# Shaping a minibinder for a toprim domain protein

A phenylalanine sits beside a histidine in one loop of the target, offering an aromatic surface for a binder to lean on, with a helix and a strand edge nearby. The target is a toprim domain-containing protein from Erysipelotrichales, possibly just one domain of it, and the binder has 94 residues.

Target sequence: MKNNNSRTLHVFESTIDLLSYLTLEKRKDSIFHRDNYLSIDGATLIGKSITNSTLPVALDHFLNKNDIRTIKLHLDNDRAGKDTTKIIYHHLHEQYEIQDCSPKKYKDVNEQLVKTDVKNHQIRIQ

Starting binder: QHHFSFVFNPNNEDERKFIEAIVDFHEAAAKLKLLRRRKREENDEELEERIEEQKRLLKERFKEAEEQVSKNPSDGNEAAFALVEKLLRKILRQ

Co-folded model of the target and the binder:
Amino acid sequence: MKNNNSRTLHVFESTIDLLSYLTLEKRKDSIFHRDNYLSIDGATLIGKSITNSTLPVALDHFLNKNDIRTIKLHLDNDRAGKDTTKIIYHHLHEQYEIQDCSPKKYKDVNEQLVKTDVKNHQIRIQ
Amino acid sequence: QHHFSFVFNPNNEDERKFIEAIVDFHEAAAKLKLLRRRKREENDEELEERIEEQKRLLKERFKEAEEQVSKNPSDGNEAAFALVEKLLRKILRQ
């Protein structure tokens, strides 16, 4: 049966993207909140060197308080989101399994939600 | 501009109820955006009645989210609800 003490963390660039992801998951399965979910409230470009970059504070704080093994990154499909993914990988890849789950066909997860034209977007009669 | 860091613990029933209410609001908002896009792109004026029905559903989901945050106030829940309120105001102006 299901273990409610998941060691998987999903990371999002914004709260809107986090909520969009959960909405997409609920369309697939009524049990849609199995893991841990965090928005980091922005993205950072790599300046002169990735070694001068820092881990997002919200992510660092969460990992210090929670038992996480796997980090799934759902950052935006643009330069800032890709740079933030590289920064997180640079700091954490030795300690955690890091998976890049950023949207491939859309700018972000919210765009995926609004523009997905599958049966999950059909209007239901109340 | 203020960004909100949201943390969700699936083992807490009160947090599950709150997040389910927020997700239901977000679903209703996404469906409204979809209906408006289809009306605009396909020039389908018959969608206006469905848009108005979806607006009423959206307001109902907002009220449900407001009830959940009132039952379980916290800095995180109030911040998430403030985002929901901002989204409602933005969507209803259209």
């Amino acid at each position: 049966m299901k273990n409610n003490n998941s060691r998987t963390l999903h990371v999002f660039e914004s709260t809107i993207d986090l909520l969009s992801y959960l909405t997409l998951e609920k369309r697939k399965d009524s049990i849609f909140h199995r893991d841990n979910y965090l928005s980091i409230d922005g993205a950072t470009l790599i300046g002169k060197s990735i070694t001068n970059s820092t881990l997002p504070v919200a992510l660092d704080h969460f990992l210090n308080k929670n038992d996480i093994r796997t980090i799934k990154l759902h950052l935006d499909n643009d330069r800032a989101g890709k740079d933030t993914t590289k920064i997180i990988y640079h700091h954490l890849h030795e300690q955690y399994e890091i998976q890049d789950c950023s949207p491939k066909k859309y700018k972000d997860v919210n765009e995926q939600l609004v523009k997905t034209d599958v049966k999950n977007h059909q209007i239901r009669i109340q | 501009q203020h960004h909100f860091s949201f943390v969700f613990n699936p083992n807490n029933e009160d947090e599950r109820k709150f997040i389910e209410a927020i997700v239901d609001f977000h679903e209703a908002a996404a469906k409204l955006k979809l209906l408006r896009r289809r009306k605009r792109e396909e020039n389908d004026e018959e969608l206006e009645e469905r848009i108005e029905e979806q607006k009423r559903l959206l307001k109902e989901r907002f009220k449900e989210a407001e009830e959940q945050v009132s039952k379980n106030p916290s800095d995180g829940n109030e911040a998430a609800f403030a985002l929901v309120e901002k989204l409602l105001r933005k969507i209803l102006r259209q």

All structures and changes in binding described here come from computation, and none has been measured. Each variant mutates the working design, the best binder so far, and is compared with it.

## Variant 1

Q: What happens when binder Phe4 changes to Tyr and Val7 to Ile?

A: Computed binding holds steady, and neither mutation is kept. Tyr4 trades packing on target Thr15 for a backbone hydrogen bond to it, while Ile7 rests on target Phe62 as valine does.

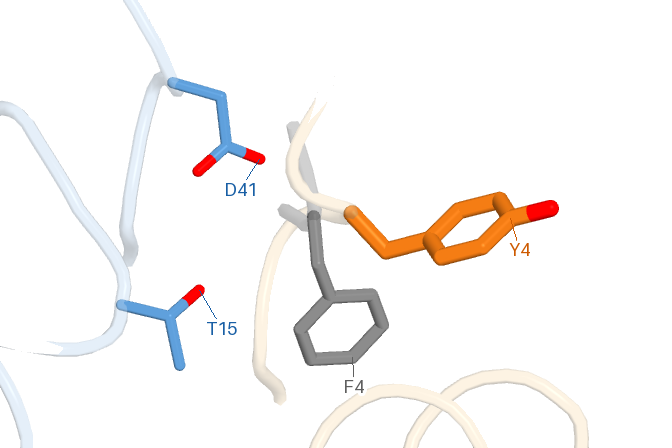
Phe4 to Tyr near target Thr15 and Asp41, with the old side chain gray, the new one orange and target residues blue. Each close-up shows one of several predicted models, with close polar atoms joined by dashes; the text counts only contacts that most of the models share.

## Variant 2

Q: What about Arg16 to Lys, Glu20 to Lys and Leu87 to Met?

A: Computed binding stays level, so the working design stands. Lys16 takes over arginine's packing on target His33, but Lys20 only grazes target Phe32, where glutamate packs. Position 87 has no lasting target contact either way.

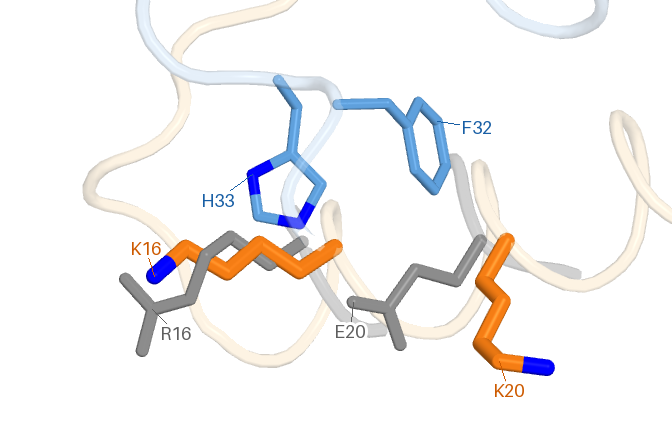
Glu20 to Lys and Arg16 to Lys, with target Phe32 and His33.

## Variant 3

Q: How does the binder respond to His26 to Tyr with Lys31 to Gln?

A: Computed binding hardly moves, and both are dropped. In the first helix, Tyr26 keeps histidine's packing on target Leu19 and reaches Leu113, but loses the hydrogen bond to Ser20. Gln31 picks up target Val118. Gains and losses may cancel.

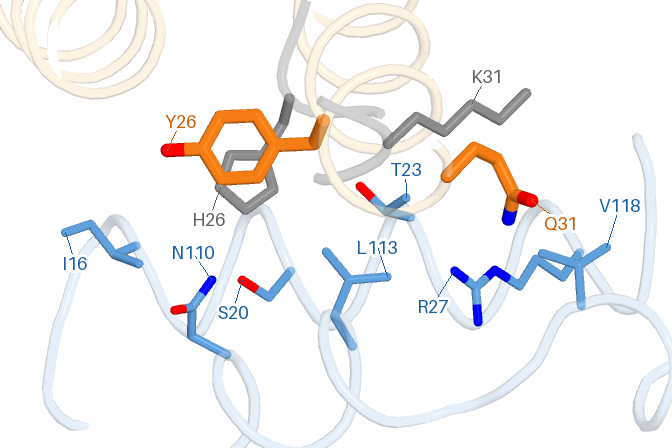
His26 to Tyr and Lys31 to Gln, with target residues including Ser20, Leu113 and Val118.

## Variant 4

Q: What does His26 to Phe do?

A: Computed binding goes up, and this becomes the working design. Histidine touches target Leu19 and Ser20, while phenylalanine packs on Ile16, Leu19, Thr23 and Leu113. In this largely hydrophobic patch, a nonpolar ring appears to be worth more than the lost hydrogen bond to Ser20.

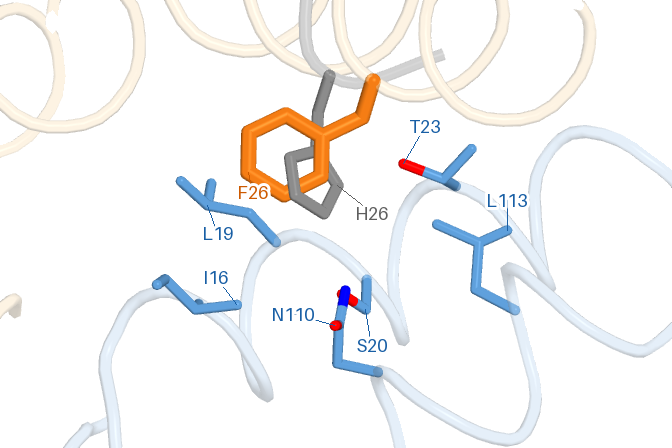
His26 to Phe among target Ile16, Leu19, Ser20, Thr23 and Leu113.

## Variant 5

Q: What follows from Phe4 to Glu and Arg50 to Trp?

A: Computed binding is about the same, and neither is adopted. Loop residue Phe4 contacts target Thr15 and Asp41, whereas glutamate merely brushes Asp41. Binder Ser5 gains a hydrogen bond to the backbone of target Ser39, perhaps compensating. Position 50 makes no stable contact.

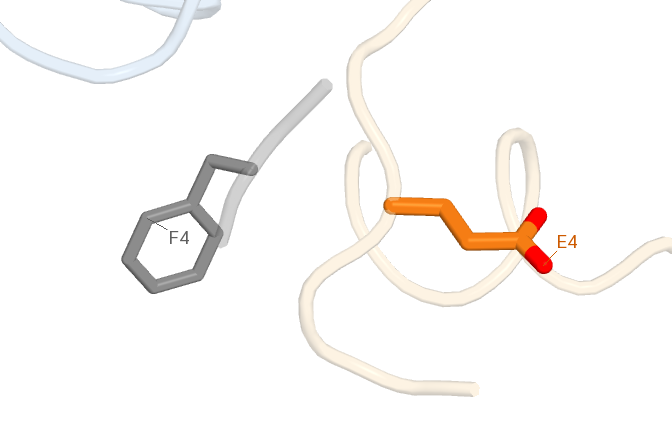
Phe4 to Glu, with the old binder overlaid on the new pose and no target residue close enough to draw.

## Variant 6

Q: What is the effect of Glu42 to Phe?

A: Computed binding is essentially unchanged, and Glu42 stays. Neither side chain at this position in the first helix holds a contact with the target.

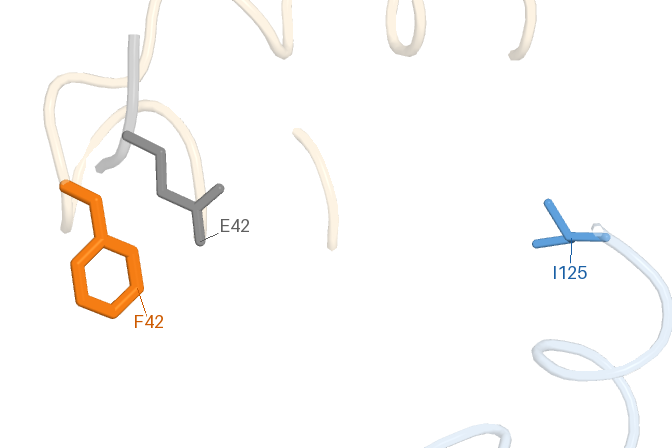
Glu42 to Phe, with target Ile125.

## Variant 7

Q: How do Phe6 to Arg and Phe8 to His fare?

A: Computed binding remains similar, and the pair is set aside. The phenylalanines of this binder strand pack on target Thr15, Leu18, His33 and Tyr37, and their backbones pair with Ser39 and Tyr37. The replacements lose all of that, so the contacts do not explain the outcome.

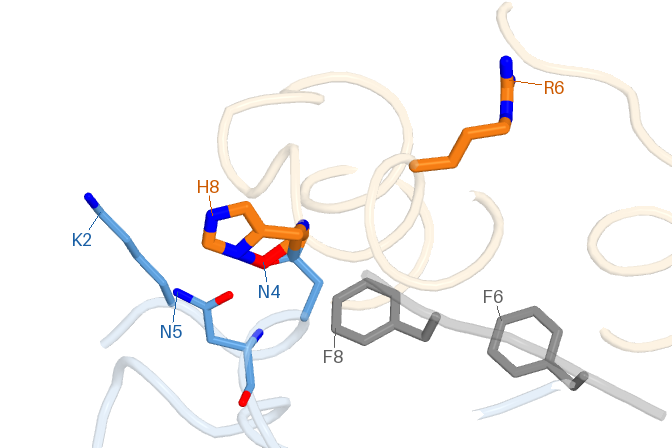
Phe8 to His and Phe6 to Arg, with the old binder overlaid on the new pose, near target Lys2, Asn4 and Asn5.

## Variant 8

Q: What comes of Phe26 to Tyr?

A: Computed binding goes down sharply, so Phe26 remains. No reliable pose emerges. The added hydroxyl may suit the hydrophobic patch poorly, though tyrosine does dock in variant 3 alongside Gln31, so this explanation is tentative.

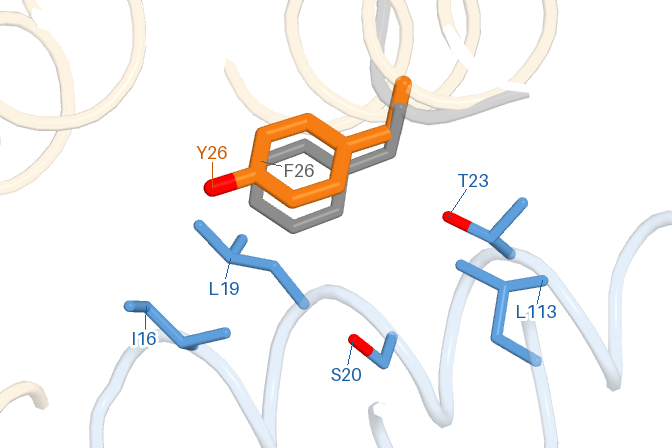
Phe26 to Tyr, with target Ile16, Leu19, Ser20, Thr23 and Leu113.

## Variant 9

Q: What if Arg16 changes to Tyr and Val23 to Phe?

A: Computed binding goes down steeply, and both are discarded. Tyr16 packs on target Phe32 instead of His33. Phe23 keeps valine's partners, target Leu22, Thr23, Lys26 and Phe32, but binder Asp24 loses its salt bridge to Lys26. This variant alone cannot apportion the loss.

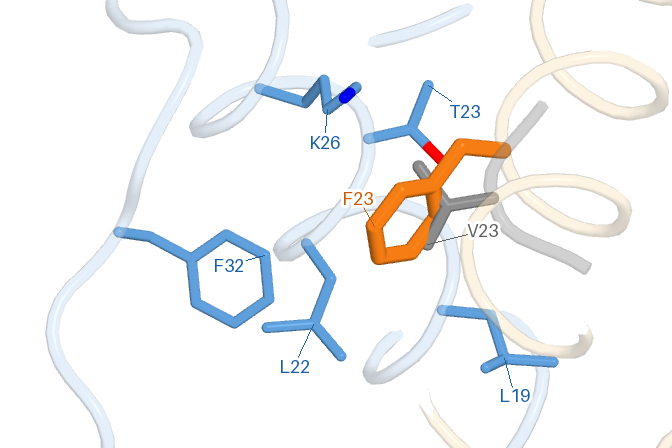
Val23 to Phe, with target Leu19, Leu22, Thr23, Lys26 and Phe32.

## Variant 10

Q: Where does Ser5 to Ala leave the design?

A: Computed binding shows no real change, and serine is retained. A backbone hydrogen bond to target Asp41 disappears, suggesting that this loop contact contributes little.

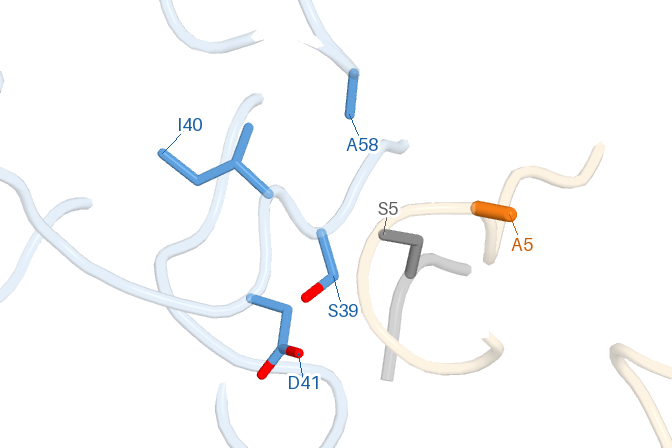
Ser5 to Ala, near target Ser39, Ile40, Asp41 and Ala58.

## Variant 11

Q: What results from Phe6 to Ser, Phe26 to Tyr and Glu27 to Asn?

A: Computed binding goes down a long way, and none is kept. The binder shifts position. Ser6 swaps packing on target Thr15 and Leu18 for a hydrogen bond to Thr15. Tyr26 holds only target Leu19, and Asn27 reduces the salt bridge with target Arg27 to a hydrogen bond. Given variant 8, Tyr26 could be enough to cause the drop.

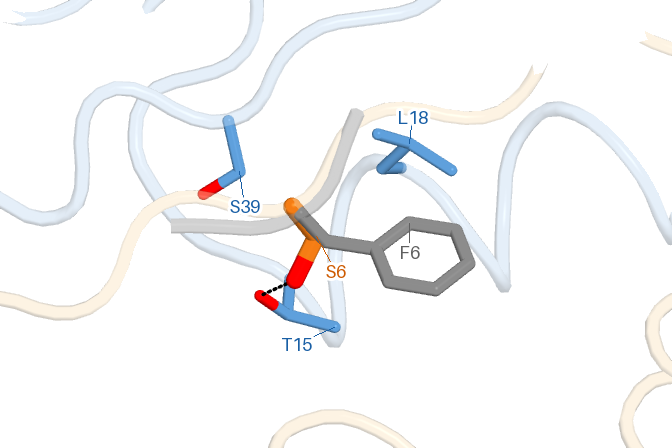
Phe6 to Ser, with target Thr15, Leu18 and Ser39.

## Variant 12

Q: What does Val23 to Phe do alone?

A: Computed binding goes down heavily, so Val23 stays. The ring meets the same target residues as valine, but the binder is displaced and now touches target Met1. Phenylalanine is probably too bulky here, which could also account for variant 9.

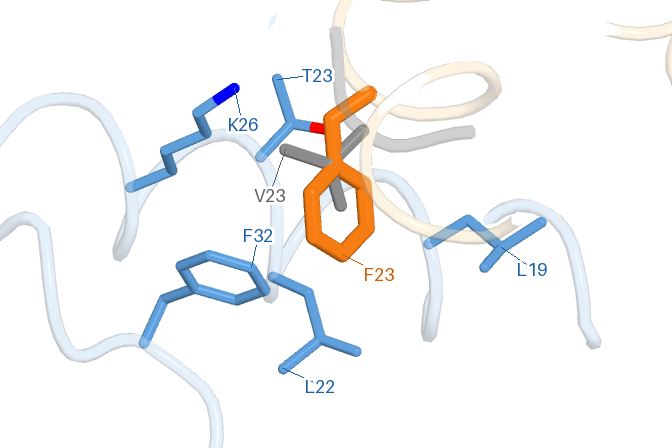
Val23 to Phe, beside target Leu19, Leu22, Thr23, Lys26 and Phe32.

## Variant 13

Q: What happens with Val7 to Glu, Asn9 to Thr and Lys63 to Ala?

A: Computed binding goes up, and all three join the working design. Glu7 keeps valine's packing on target Phe62 and adds a salt bridge to Lys65. Thr9 packs on target Asn36 and Phe62, where asparagine has no steady partner, while position 63 stays out of contact. The charge pairing is a plausible contributor, but no mutation is isolated.

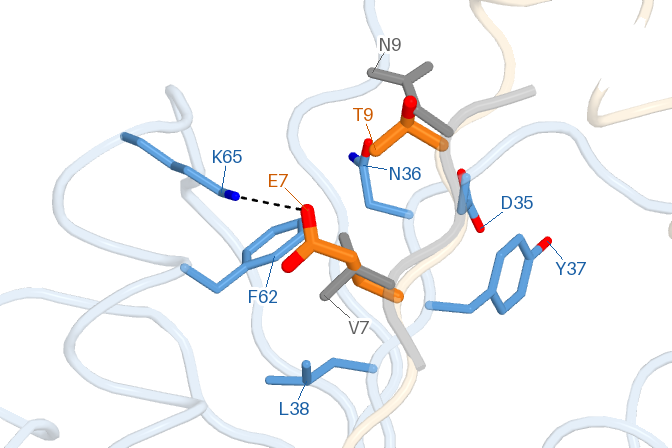
Val7 to Glu and Asn9 to Thr, with target residues including Asn36, Phe62 and Lys65.

## Variant 14

Q: How about Phe26 to Val, Leu34 to Met and Arg38 to Trp?

A: Computed binding goes down, and the working design is unchanged. Val26 reaches only target Thr23, probably being too short to cover the patch. Met34 gives up leucine's packing on target Val118, and Trp38 gains Asn120. Their separate effects are unknown.

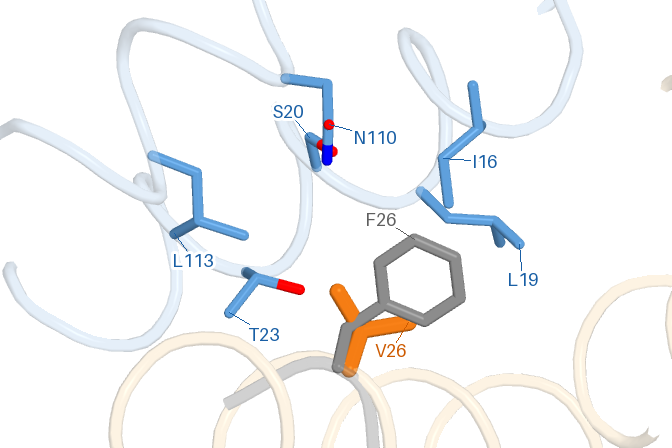
Phe26 to Val, with target Ile16, Leu19, Thr23 and Leu113.

## Variant 15

Q: What does Ser70 to Lys bring?

A: Computed binding stays put, and the mutation is dropped. This position in the second helix makes no persistent target contact with either residue.

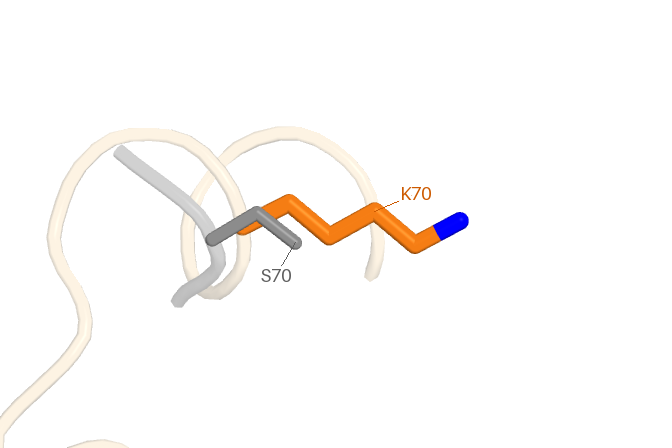
Ser70 to Lys, with no target residue close enough to draw.

## Variant 16

Q: What is the outcome of Phe8 to Tyr with Lys86 to Asp?

A: Computed binding goes up, and both are carried forward. Tyr8 loses packing on target Leu22 but keeps His33 and Tyr37, along with the backbone pairing, and adds a hydrogen bond to His33. A hydroxyl with a polar partner may explain the gain, though Asp86, which has no steady contact, could act indirectly.

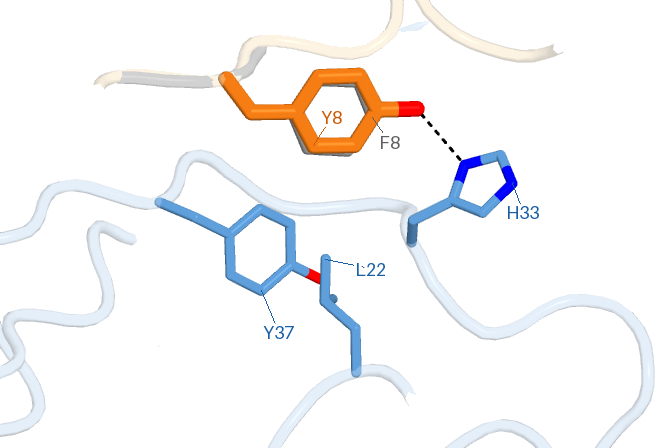
Phe8 to Tyr, with target Leu22, His33 and Tyr37.

## Variant 17

Q: What follows Glu27 to Phe and Leu83 to Ile?

A: Computed binding goes down by a wide margin, and neither is kept. Phe27 packs on target Thr23 and Arg27 but cannot form glutamate's salt bridge. Ile83, in the third helix, keeps target Thr15 and loses Ile16. Binder Phe26 also slips off target Leu113. Either mutation may be responsible.

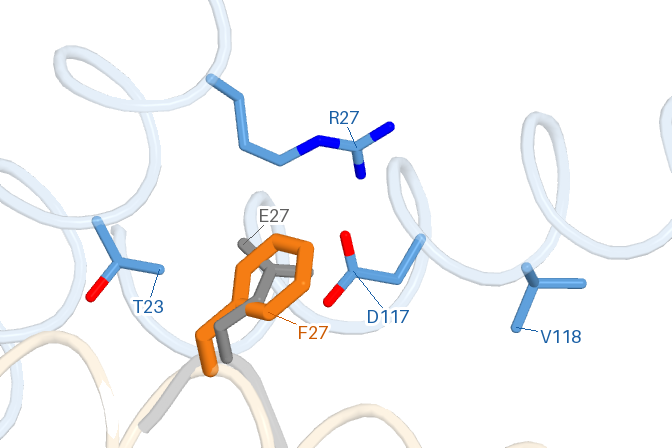
Glu27 to Phe, with target Thr23, Arg27, Asp117 and Val118.

## Variant 18

Q: What do His3 to Tyr, Phe26 to Met and Lys33 to Trp produce?

A: Computed binding goes down greatly, and all are discarded. Met26 touches only target Thr23, losing Ile16, Leu19 and Leu113. Tyr3 loses a faint contact with target Asp41, and Trp33 packs on Val114 as lysine does. Losing the ring at position 26 is the likeliest cause, though it is not isolated.

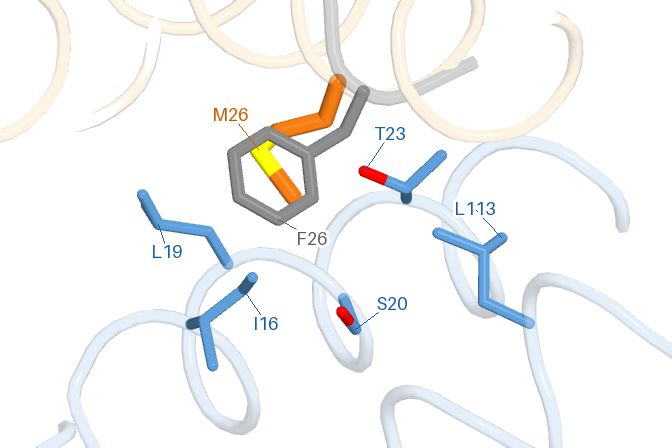
Phe26 to Met, with target Ile16, Leu19, Ser20, Thr23 and Leu113.

## What this target wants

The best design is variant 16, which also carries the mutations of variants 4 and 13. Its predicted binding is far better than the starting binder's, and its modelled interface is confident.

Final binder: QHHFSFEYTPNNEDERKFIEAIVDFFEAAAKLKLLRRRKREENDEELEERIEEQKRLLKERFAEAEEQVSKNPSDGNEAAFALVEDLLRKILRQ

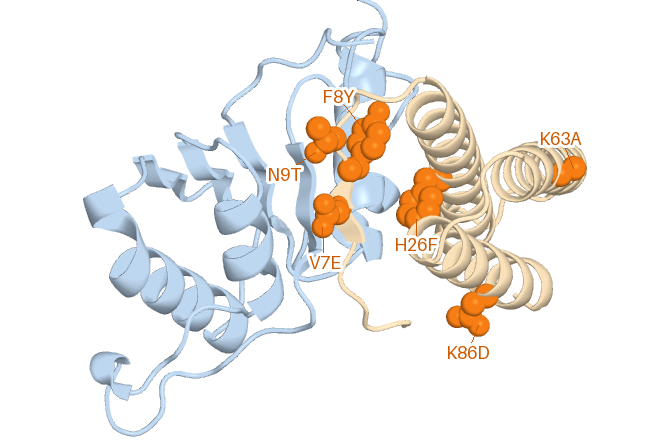
The final complex, with the target pale blue, the binder pale orange and side chains that differ from the start as orange spheres.

Along the binder's first helix, the predictions favor phenylalanine at position 26, against target Ile16, Leu19, Thr23 and Leu113, and a compact valine at 23, beside target Phe32. Binder Asp24 and Glu27 supply negative charges for target Lys26 and Arg27, while Leu83 adds packing on target Thr15 and Ile16.

On the binder strand, which pairs with target Tyr37 and Ser39, the favored combination has Glu7 facing target Lys65, Tyr8 hydrogen bonding to His33, and Thr9, though none is tested alone.

The predictions argue most clearly against a bulky ring at binder position 23 and against replacing Phe26 with tyrosine. Variants that put valine or methionine at 26, or remove the charge at 27, also lose computed binding, always alongside other mutations. The changes tried at binder positions 4, 5, 42, 50 and 70 make little predicted difference.